The site considered here on the bacterial ribonuclease VapC poses a problem of mixed chemistry. Its largely helical surface sets aliphatic and aromatic side chains beside charged ones, so a binder must cover nonpolar groups without stranding polar groups away from water. Every structure here is a prediction, and every outcome comes from scoring a predicted interface, not from measurement.

Target sequence: MYLLDTNIVSDVERRLPNPTAWLASVDPASVNLSVITLGEIERGIVKLRKVDPERATRLDLWLRELRRDNADRILAVTEEVALSWGRISAGRTRGSADTLIAATAFVHDLILVTRNVTDFDDTGVTVLNPWTI

The starting binder is a nanobody: QVQLQESGGGLVQAGGSLRLSCAASGSIFGIVLMGWYRQAPGKEREFVAGITRDGTTYYADSVKGRFTISRDNDTVYLQMNSLKPEDTAVYYCAAADLSRITGLRFEYYWGQGTQVTVSS

Structure prediction before any mutation:
Amino acid sequence: MYLLDTNIVSDVERRLPNPTAWLASVDPASVNLSVITLGEIERGIVKLRKVDPERATRLDLWLRELRRDNADRILAVTEEVALSWGRISAGRTRGSADTLIAATAFVHDLILVTRNVTDFDDTGVTVLNPWTI
Amino acid sequence: QVQLQESGGGLVQAGGSLRLSCAASGSIFGIVLMGWYRQAPGKEREFVAGITRDGTTYYADSVKGRFTISRDNDTVYLQMNSLKPEDTAVYYCAAADLSRITGLRFEYYWGQGTQVTVSS
Repeated sequence: MYLLDTNIVSDVERRLPNPTAWLASVDPASVNLSVITLGEIERGIVKLRKVDPERATRLDLWLRELRRDNADRILAVTEEVALSWGRISAGRTRGSADTLIAATAFVHDLILVTRNVTDFDDTGVTVLNPWTI
Repeated sequence: QVQLQESGGGLVQAGGSLRLSCAASGSIFGIVLMGWYRQAPGKEREFVAGITRDGTTYYADSVKGRFTISRDNDTVYLQMNSLKPEDTAVYYCAAADLSRITGLRFEYYWGQGTQVTVSS
């Protein structure tokens, strides 16, 4: 069972070969998303709308499809996830989104799929980089 | 358009071997993964093995160590050893194309399917 980092979701939207090939090789039902990833994508769409409204509209439609198709596998920030996040992020300078996603993977015993494996070395989370498999 | 032509299915005793092949032709530039899915009666189609253009291989856990996928240009091969009755299914050659993604979902090109039957 897997949890995708936000960058991997974006890489697939951009149709980059390696993460796309990896995603094609796994059972779709084994792939989970964090609510934090949805928020990060929405934030990016809002920023993009000012400079490229046509692309922002296409990404908004894509996000709606993503949410619909994965509705039962979008993981919330629960109390348990928040407490795990507190432990992981203490004394660290990493962004809150990255550590919330790592905490989600840890609580749910999921493999975190990410390009930046070393960013999570100290979290106890199992990671997989689809660029270097 | 991508066209996939398969061969190699059949009937075999448990513990036996089969080799499947699949040749791709047409507009193959966007293919990131070629490989095999299988579908047993009453079950969902499941991934078996895949190989990228640069030779990276992927296997389902249920076939690791028994099946080997390989590639020669635009033809992929699946060597299936130590076959079990549970491997009985229709095997489909599949190609994942970068141009056919919606959200995180692929619309694959498919072969016609070939029956693999493993008797006990």

Residues are numbered sequentially along each chain, not by an antibody scheme. Each design is compared with the parent, the best design so far, and its mutations are kept only if it ranks higher. Mutations always belong to the binder.

## Design 1

With R105→D and Y108→R in CDR3, predicted binding is reduced and no reliable pose emerges. In the parent, R105 forms a salt bridge with target D69, despite nearby target R68, and Y108 hydrogen-bonds to the backbone of target A24. Aspartate may repel D69, while arginine sacrifices the ring lying against A24.

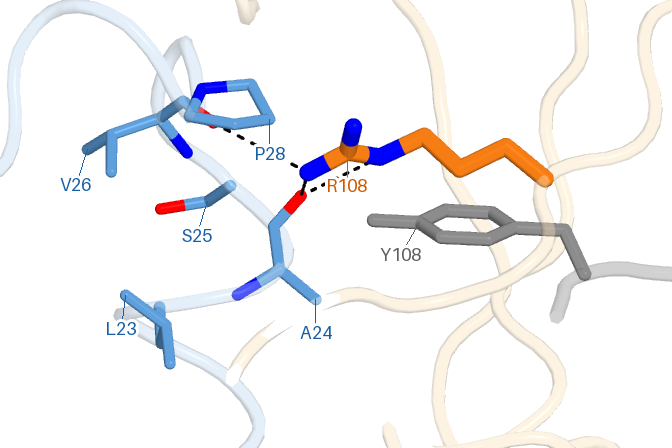
Y108→R near target A24 and S25, with the old side chain gray, the new one orange and target residues blue. Only one of the repeated predictions is pictured each time, with dashes for its possible hydrogen bonds; the description keeps to bonds found in a majority of the models.

## Design 2

V32→L and L104→E send computed binding sharply down, leaving the pose uncertain. V32, in CDR1, touches target P17 and A21, while L104 sits among target V12, L23, L33 and L66. Burying a carboxylate in that hydrophobic pocket is probably costly.

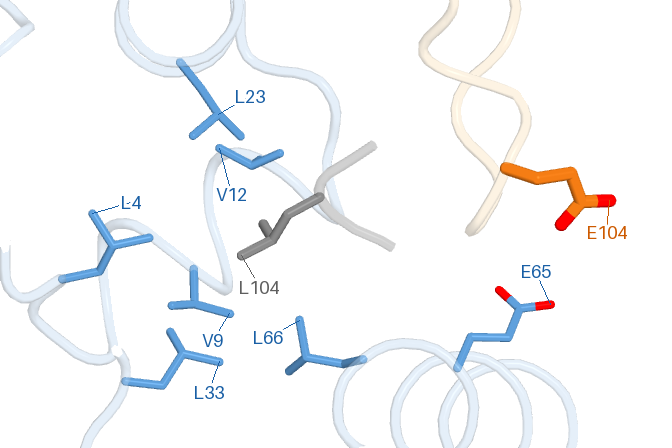
L104→E, overlaid on the parent's pose, among target V12, L23, L33 and L66.

## Design 3

The CDR3 pair T102→S and F106→Y ranks far lower, without a dependable pose. T102 only grazes target E65, whereas F106 rests against target T20, L23 and A24. The added hydroxyl may find neither room nor a partner there.

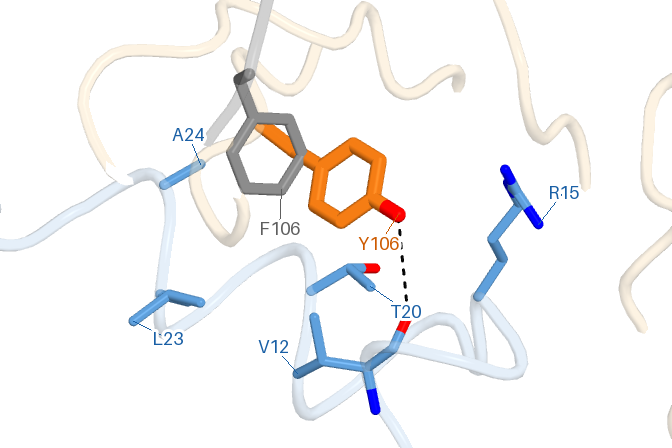
F106→Y beside target T20, L23 and A24.

## Design 4

Combining L98→W with L104→I reduces predicted binding, and the complex is poorly defined. L98, in CDR3, contacts target R15 and T20 and hydrogen-bonds to R15 through its backbone. Tryptophan may crowd this spot, though isoleucine also reshapes the pocket contact.

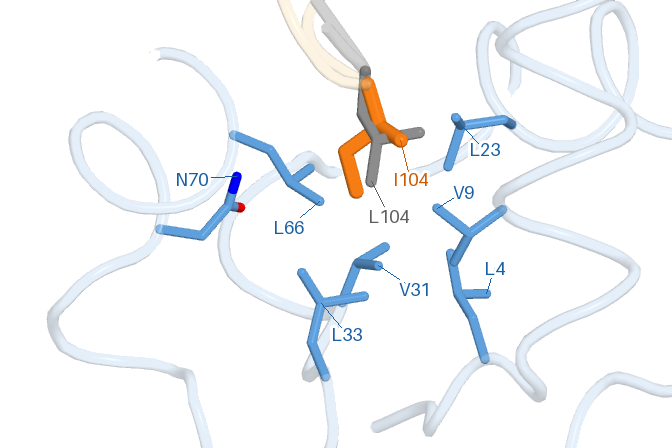
L104→I near target L23, L33 and L66.

## Design 5

After Y58→F and F106→D, computed binding falls steeply and the binder cannot be placed reliably. Y58, in CDR2, lies against target W22, S25 and I133. It loses only a hydroxyl, so the charge facing target L23 and A24 from position 106 seems the harsher change.

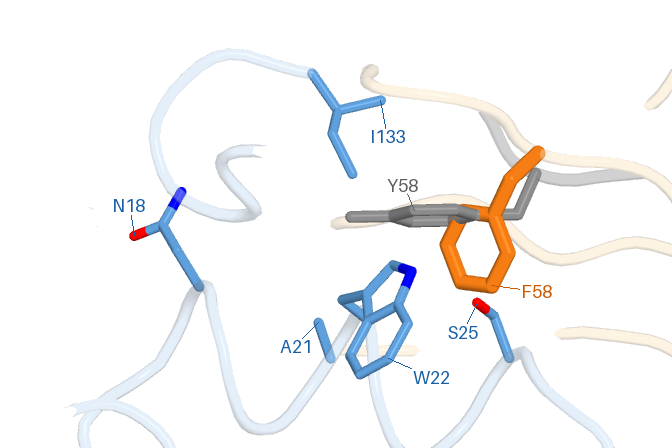
Y58→F, overlaid on the parent's pose, near target W22, S25 and I133.

## Design 6

V32→E with Y58→E ranks lower and yields no trustworthy pose. Both positions cover largely nonpolar surface, target P17 and A21 for the first and W22 and I133 for the second, which would offer glutamate little compensation for lost hydration.

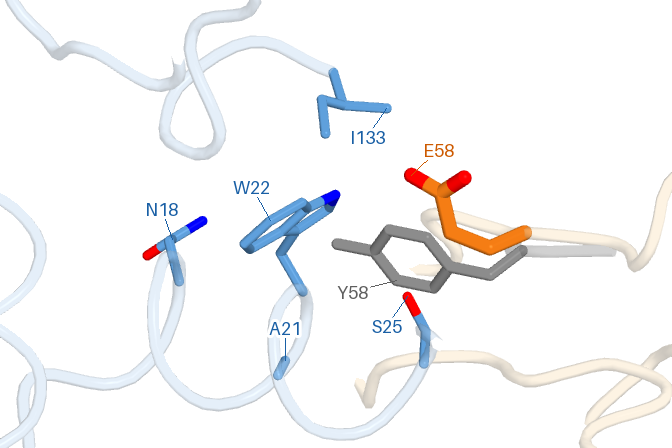
Y58→E, overlaid on the parent's pose, beside target W22 and I133.

## Design 7

I28→T and V32→L, both in CDR1, improve predicted binding and give a new parent. Position 28 makes no persistent target contact before or after. L32 keeps target P17 and A21 and also reaches T20, which binder L98 releases. Leucine's longer reach plausibly helps, which points to L104→E as the liability in design 2.

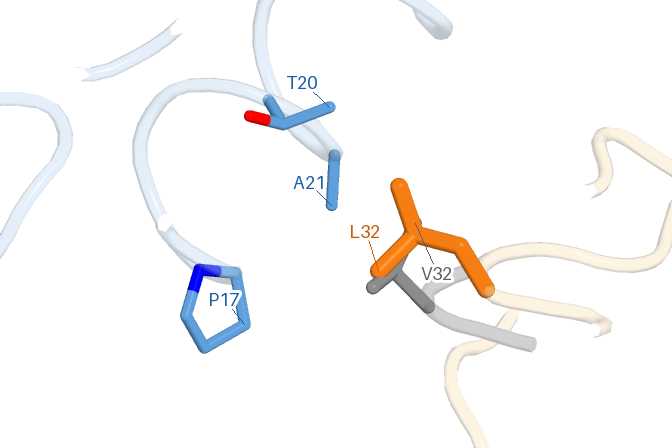
V32→L against target P17, T20 and A21.

## Design 8

R105→I and Y108→R rank far below the parent, with no settled pose. Isoleucine cannot pair with target D69, and arginine may reproduce the hydrogen bond to target A24 poorly. Y108→R recurs from design 1, but is again not isolated.

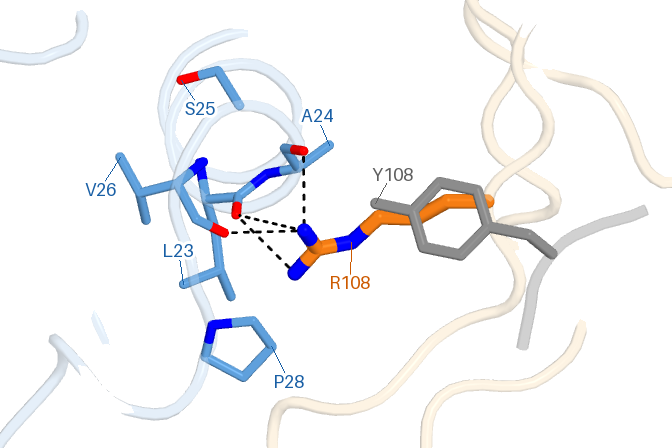
Y108→R near target A24, S25 and P28.

## Design 9

Y58→F together with G103→R greatly reduces predicted binding, and the pose is unresolved. Y58 now also touches target A21, while G103, in CDR3, skims target V12, W62 and E65. Despite the neighboring acid, arginine may not fit where glycine does.

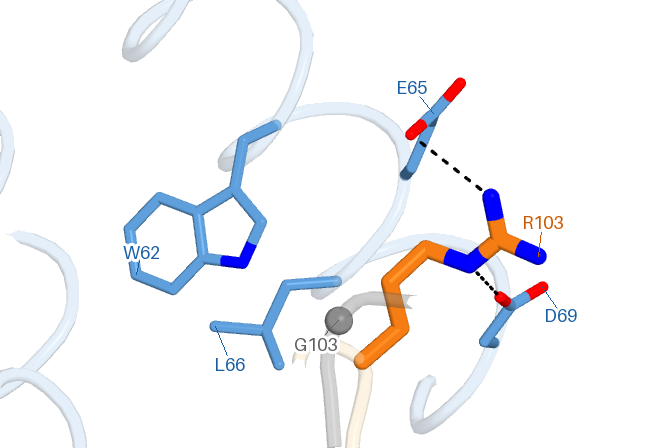
G103→R near target W62, E65 and D69.

## Design 10

With I101→L and L104→I in CDR3, computed binding goes up, and this design becomes the parent. L101 preserves the side-chain contact and backbone hydrogen bond with target R15. I104 retains the pocket and adds target N70. Meanwhile binder L32 loses target P17, F106 loses L23, and R105 loses its salt bridge, so the contacts do not readily explain the gain.

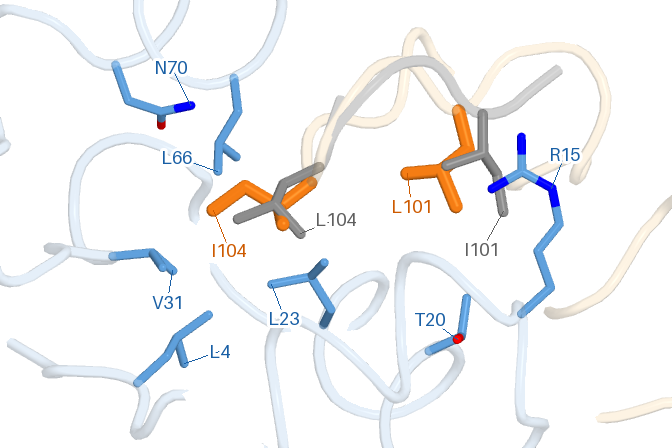
L104→I and I101→L with target R15, L23, L66 and N70.

## Design 11

L101→W and Y108→F rank much lower, and no convincing pose forms. The indole may be too bulky beside target R15, and phenylalanine lacks a hydroxyl to donate to the backbone of target A24. Either could be responsible.

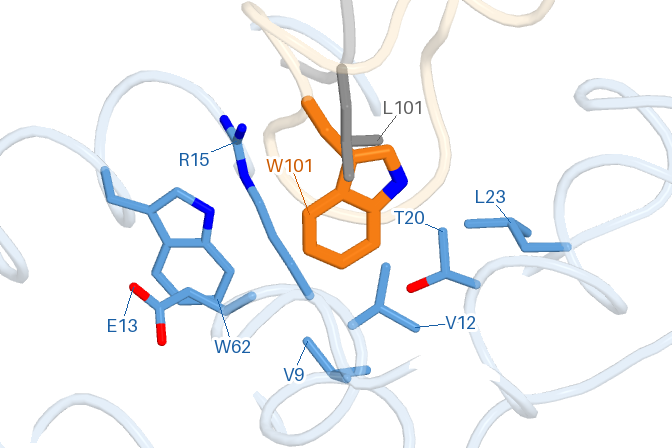
L101→W near target V12, R15 and W62.

## Design 12

I104→L and Y108→H improve predicted binding, and both are carried forward. The restored leucine trades target N70 for L4, an all-hydrophobic environment that presumably suits it, and histidine maintains the hydrogen bond to target A24. Binder L32 regains target P17, and R105 meets target P28. The mutations' separate shares are unknown.

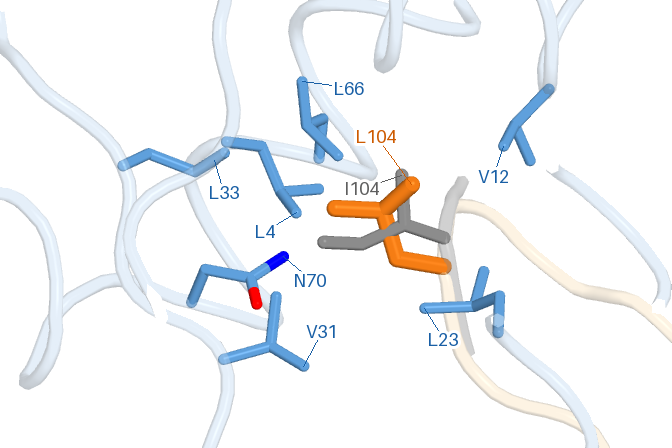
I104→L among target L4, V12, L23, L33 and L66.

## Design 13

On introducing T52→F and Y58→K in CDR2, computed binding drops sharply. Where T52 brushed target A21, F52 contacts P17 and T20, and K58 loses target I133. The pose shifts: binder T56 and L98 gain contacts, but L32 leaves target P17, T20 and A21. Phenylalanine appears to compete for the surface that L32 covered.

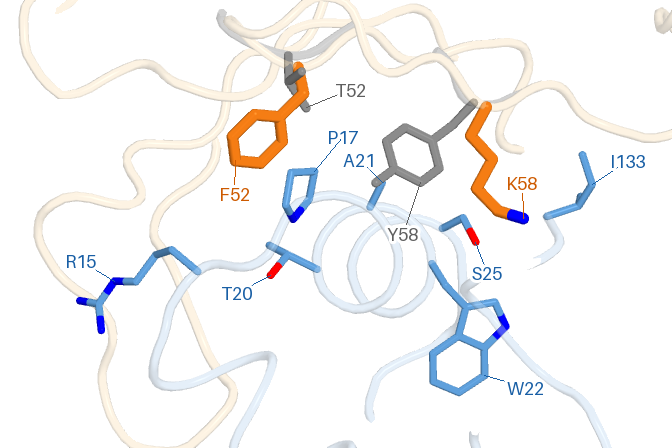
Y58→K and T52→F near target P17, T20 and W22, with the old binder overlaid on the new pose.

## Design 14

A96→Y with L104→M ranks far lower, with the binder's placement in doubt. A96, in CDR3, lies at the margin of target A24, where tyrosine may be too large. Methionine remains hydrophobic, but its flexible chain may fill the pocket less snugly.

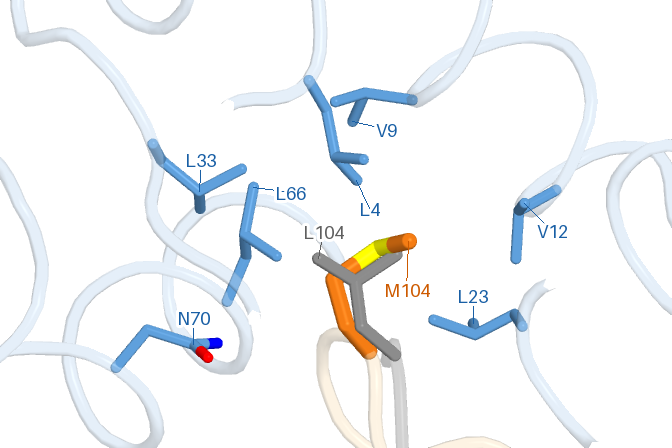
L104→M among target L4, V12, L23 and L66.

## Design 15

L33→E and L104→I strongly reduce predicted binding and leave no credible pose. Binder L33, in CDR1, normally covers target A24 and S25. Since isoleucine at 104 is tolerated in design 10, the new charge is the likelier cause.

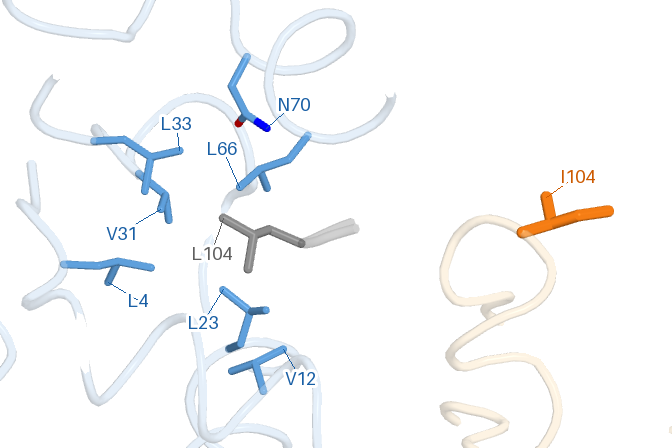
L104→I, overlaid on the parent's pose, near target L23, L33 and L66.

## Design 16

For L33→F and Y58→R, computed binding goes far down. F33 exchanges target S25 for A21, and R58 retains only target W22. Binder F106 recovers target L23, but L32 again loses its patch, suggesting that the new side chains unseat CDR1.

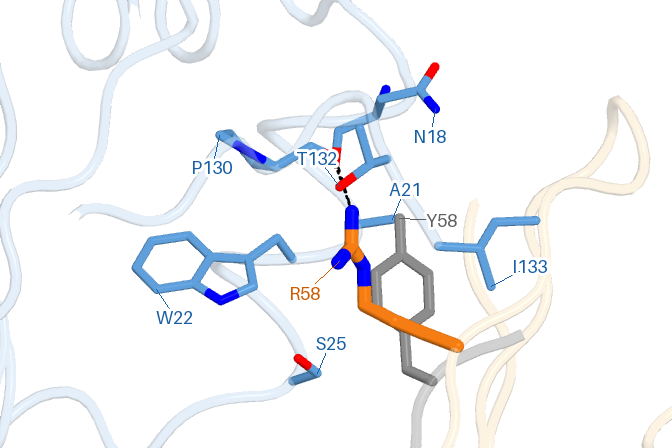
Y58→R near target A21, W22, S25 and I133.

## Design 17

L32→Y and Y58→F rank far beneath the parent. Y32 holds only target P17, and F58 loses target W22 and S25. Binder L33 slides from target A24 and S25 to A21, and L104 loses target L4, although L98 gains contacts. A ring at 32 may be oversized, and the hydroxyl at 58 may help position its own ring.

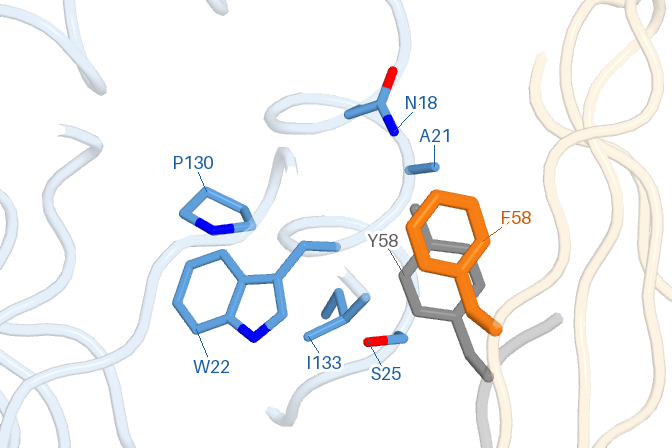
Y58→F beside target A21, W22 and I133.

## Design 18

G103→H with R105→I leaves predicted binding greatly reduced and the pose indeterminate. G103 passes close to target V12 and W62, and R105 contacts target P28. As in design 9, a side chain at 103 may clash or strain the loop, though the lost arginine could also matter.

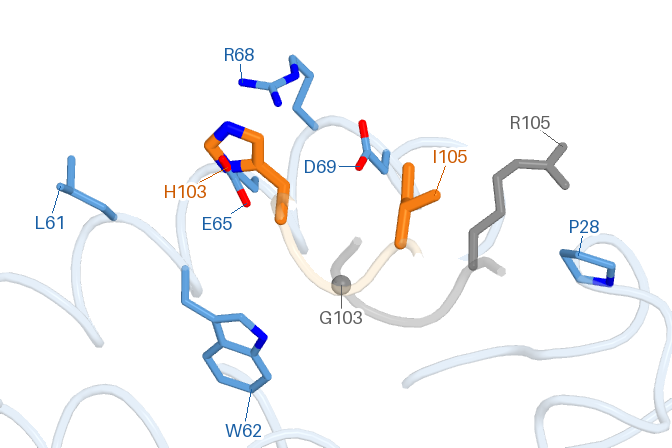
G103→H and R105→I, overlaid on the parent's pose, near target P28, W62 and D69.

## What the predictions favor

Design 12 is the best overall. It carries I28→T, V32→L, I101→L and Y108→H and ranks far above the start, with a moderately confident predicted interface.

Final sequence: QVQLQESGGGLVQAGGSLRLSCAASGSTFGILLMGWYRQAPGKEREFVAGITRDGTTYYADSVKGRFTISRDNDTVYLQMNSLKPEDTAVYYCAAADLSRLTGLRFEHYWGQGTQVTVSS

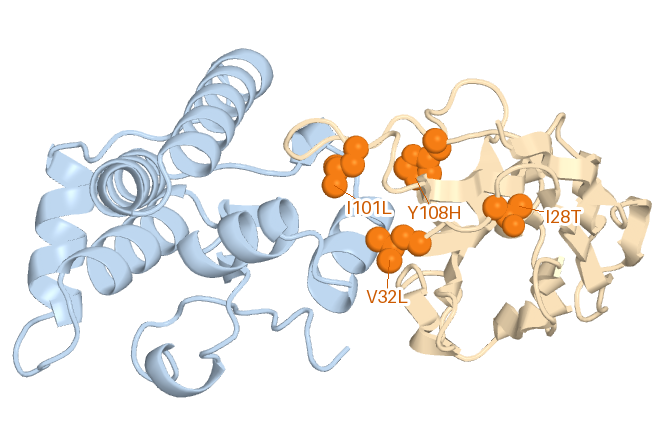
The final complex, with the target pale blue, the binder pale orange and side chains differing from the start as orange spheres.

The predictions favor closely fitted nonpolar side chains. Binder position 104 suits leucine, or isoleucine, in the pocket of target L4, V12, L23, L33 and L66. Binder L32, L33 and F106 cover the helix from target P17 to S25, leucines at 98 and 101 flank target R15, and Y58 spans target A21, W22, S25 and I133. The backbone of target A24 takes hydrogen bonds from framework Y37 and a polar ring at 108, while framework F47 meets target S25. R105 persists, although its salt bridge appears dispensable.

Because mutations come in pairs, the cautions are inferences. The predictions argue against new charges at binder positions 32, 33, 58, 104, 106 and 108, added aromatic bulk at 32, 33, 52, 96, 98 and 101, and replacing Y58, G103 or F106.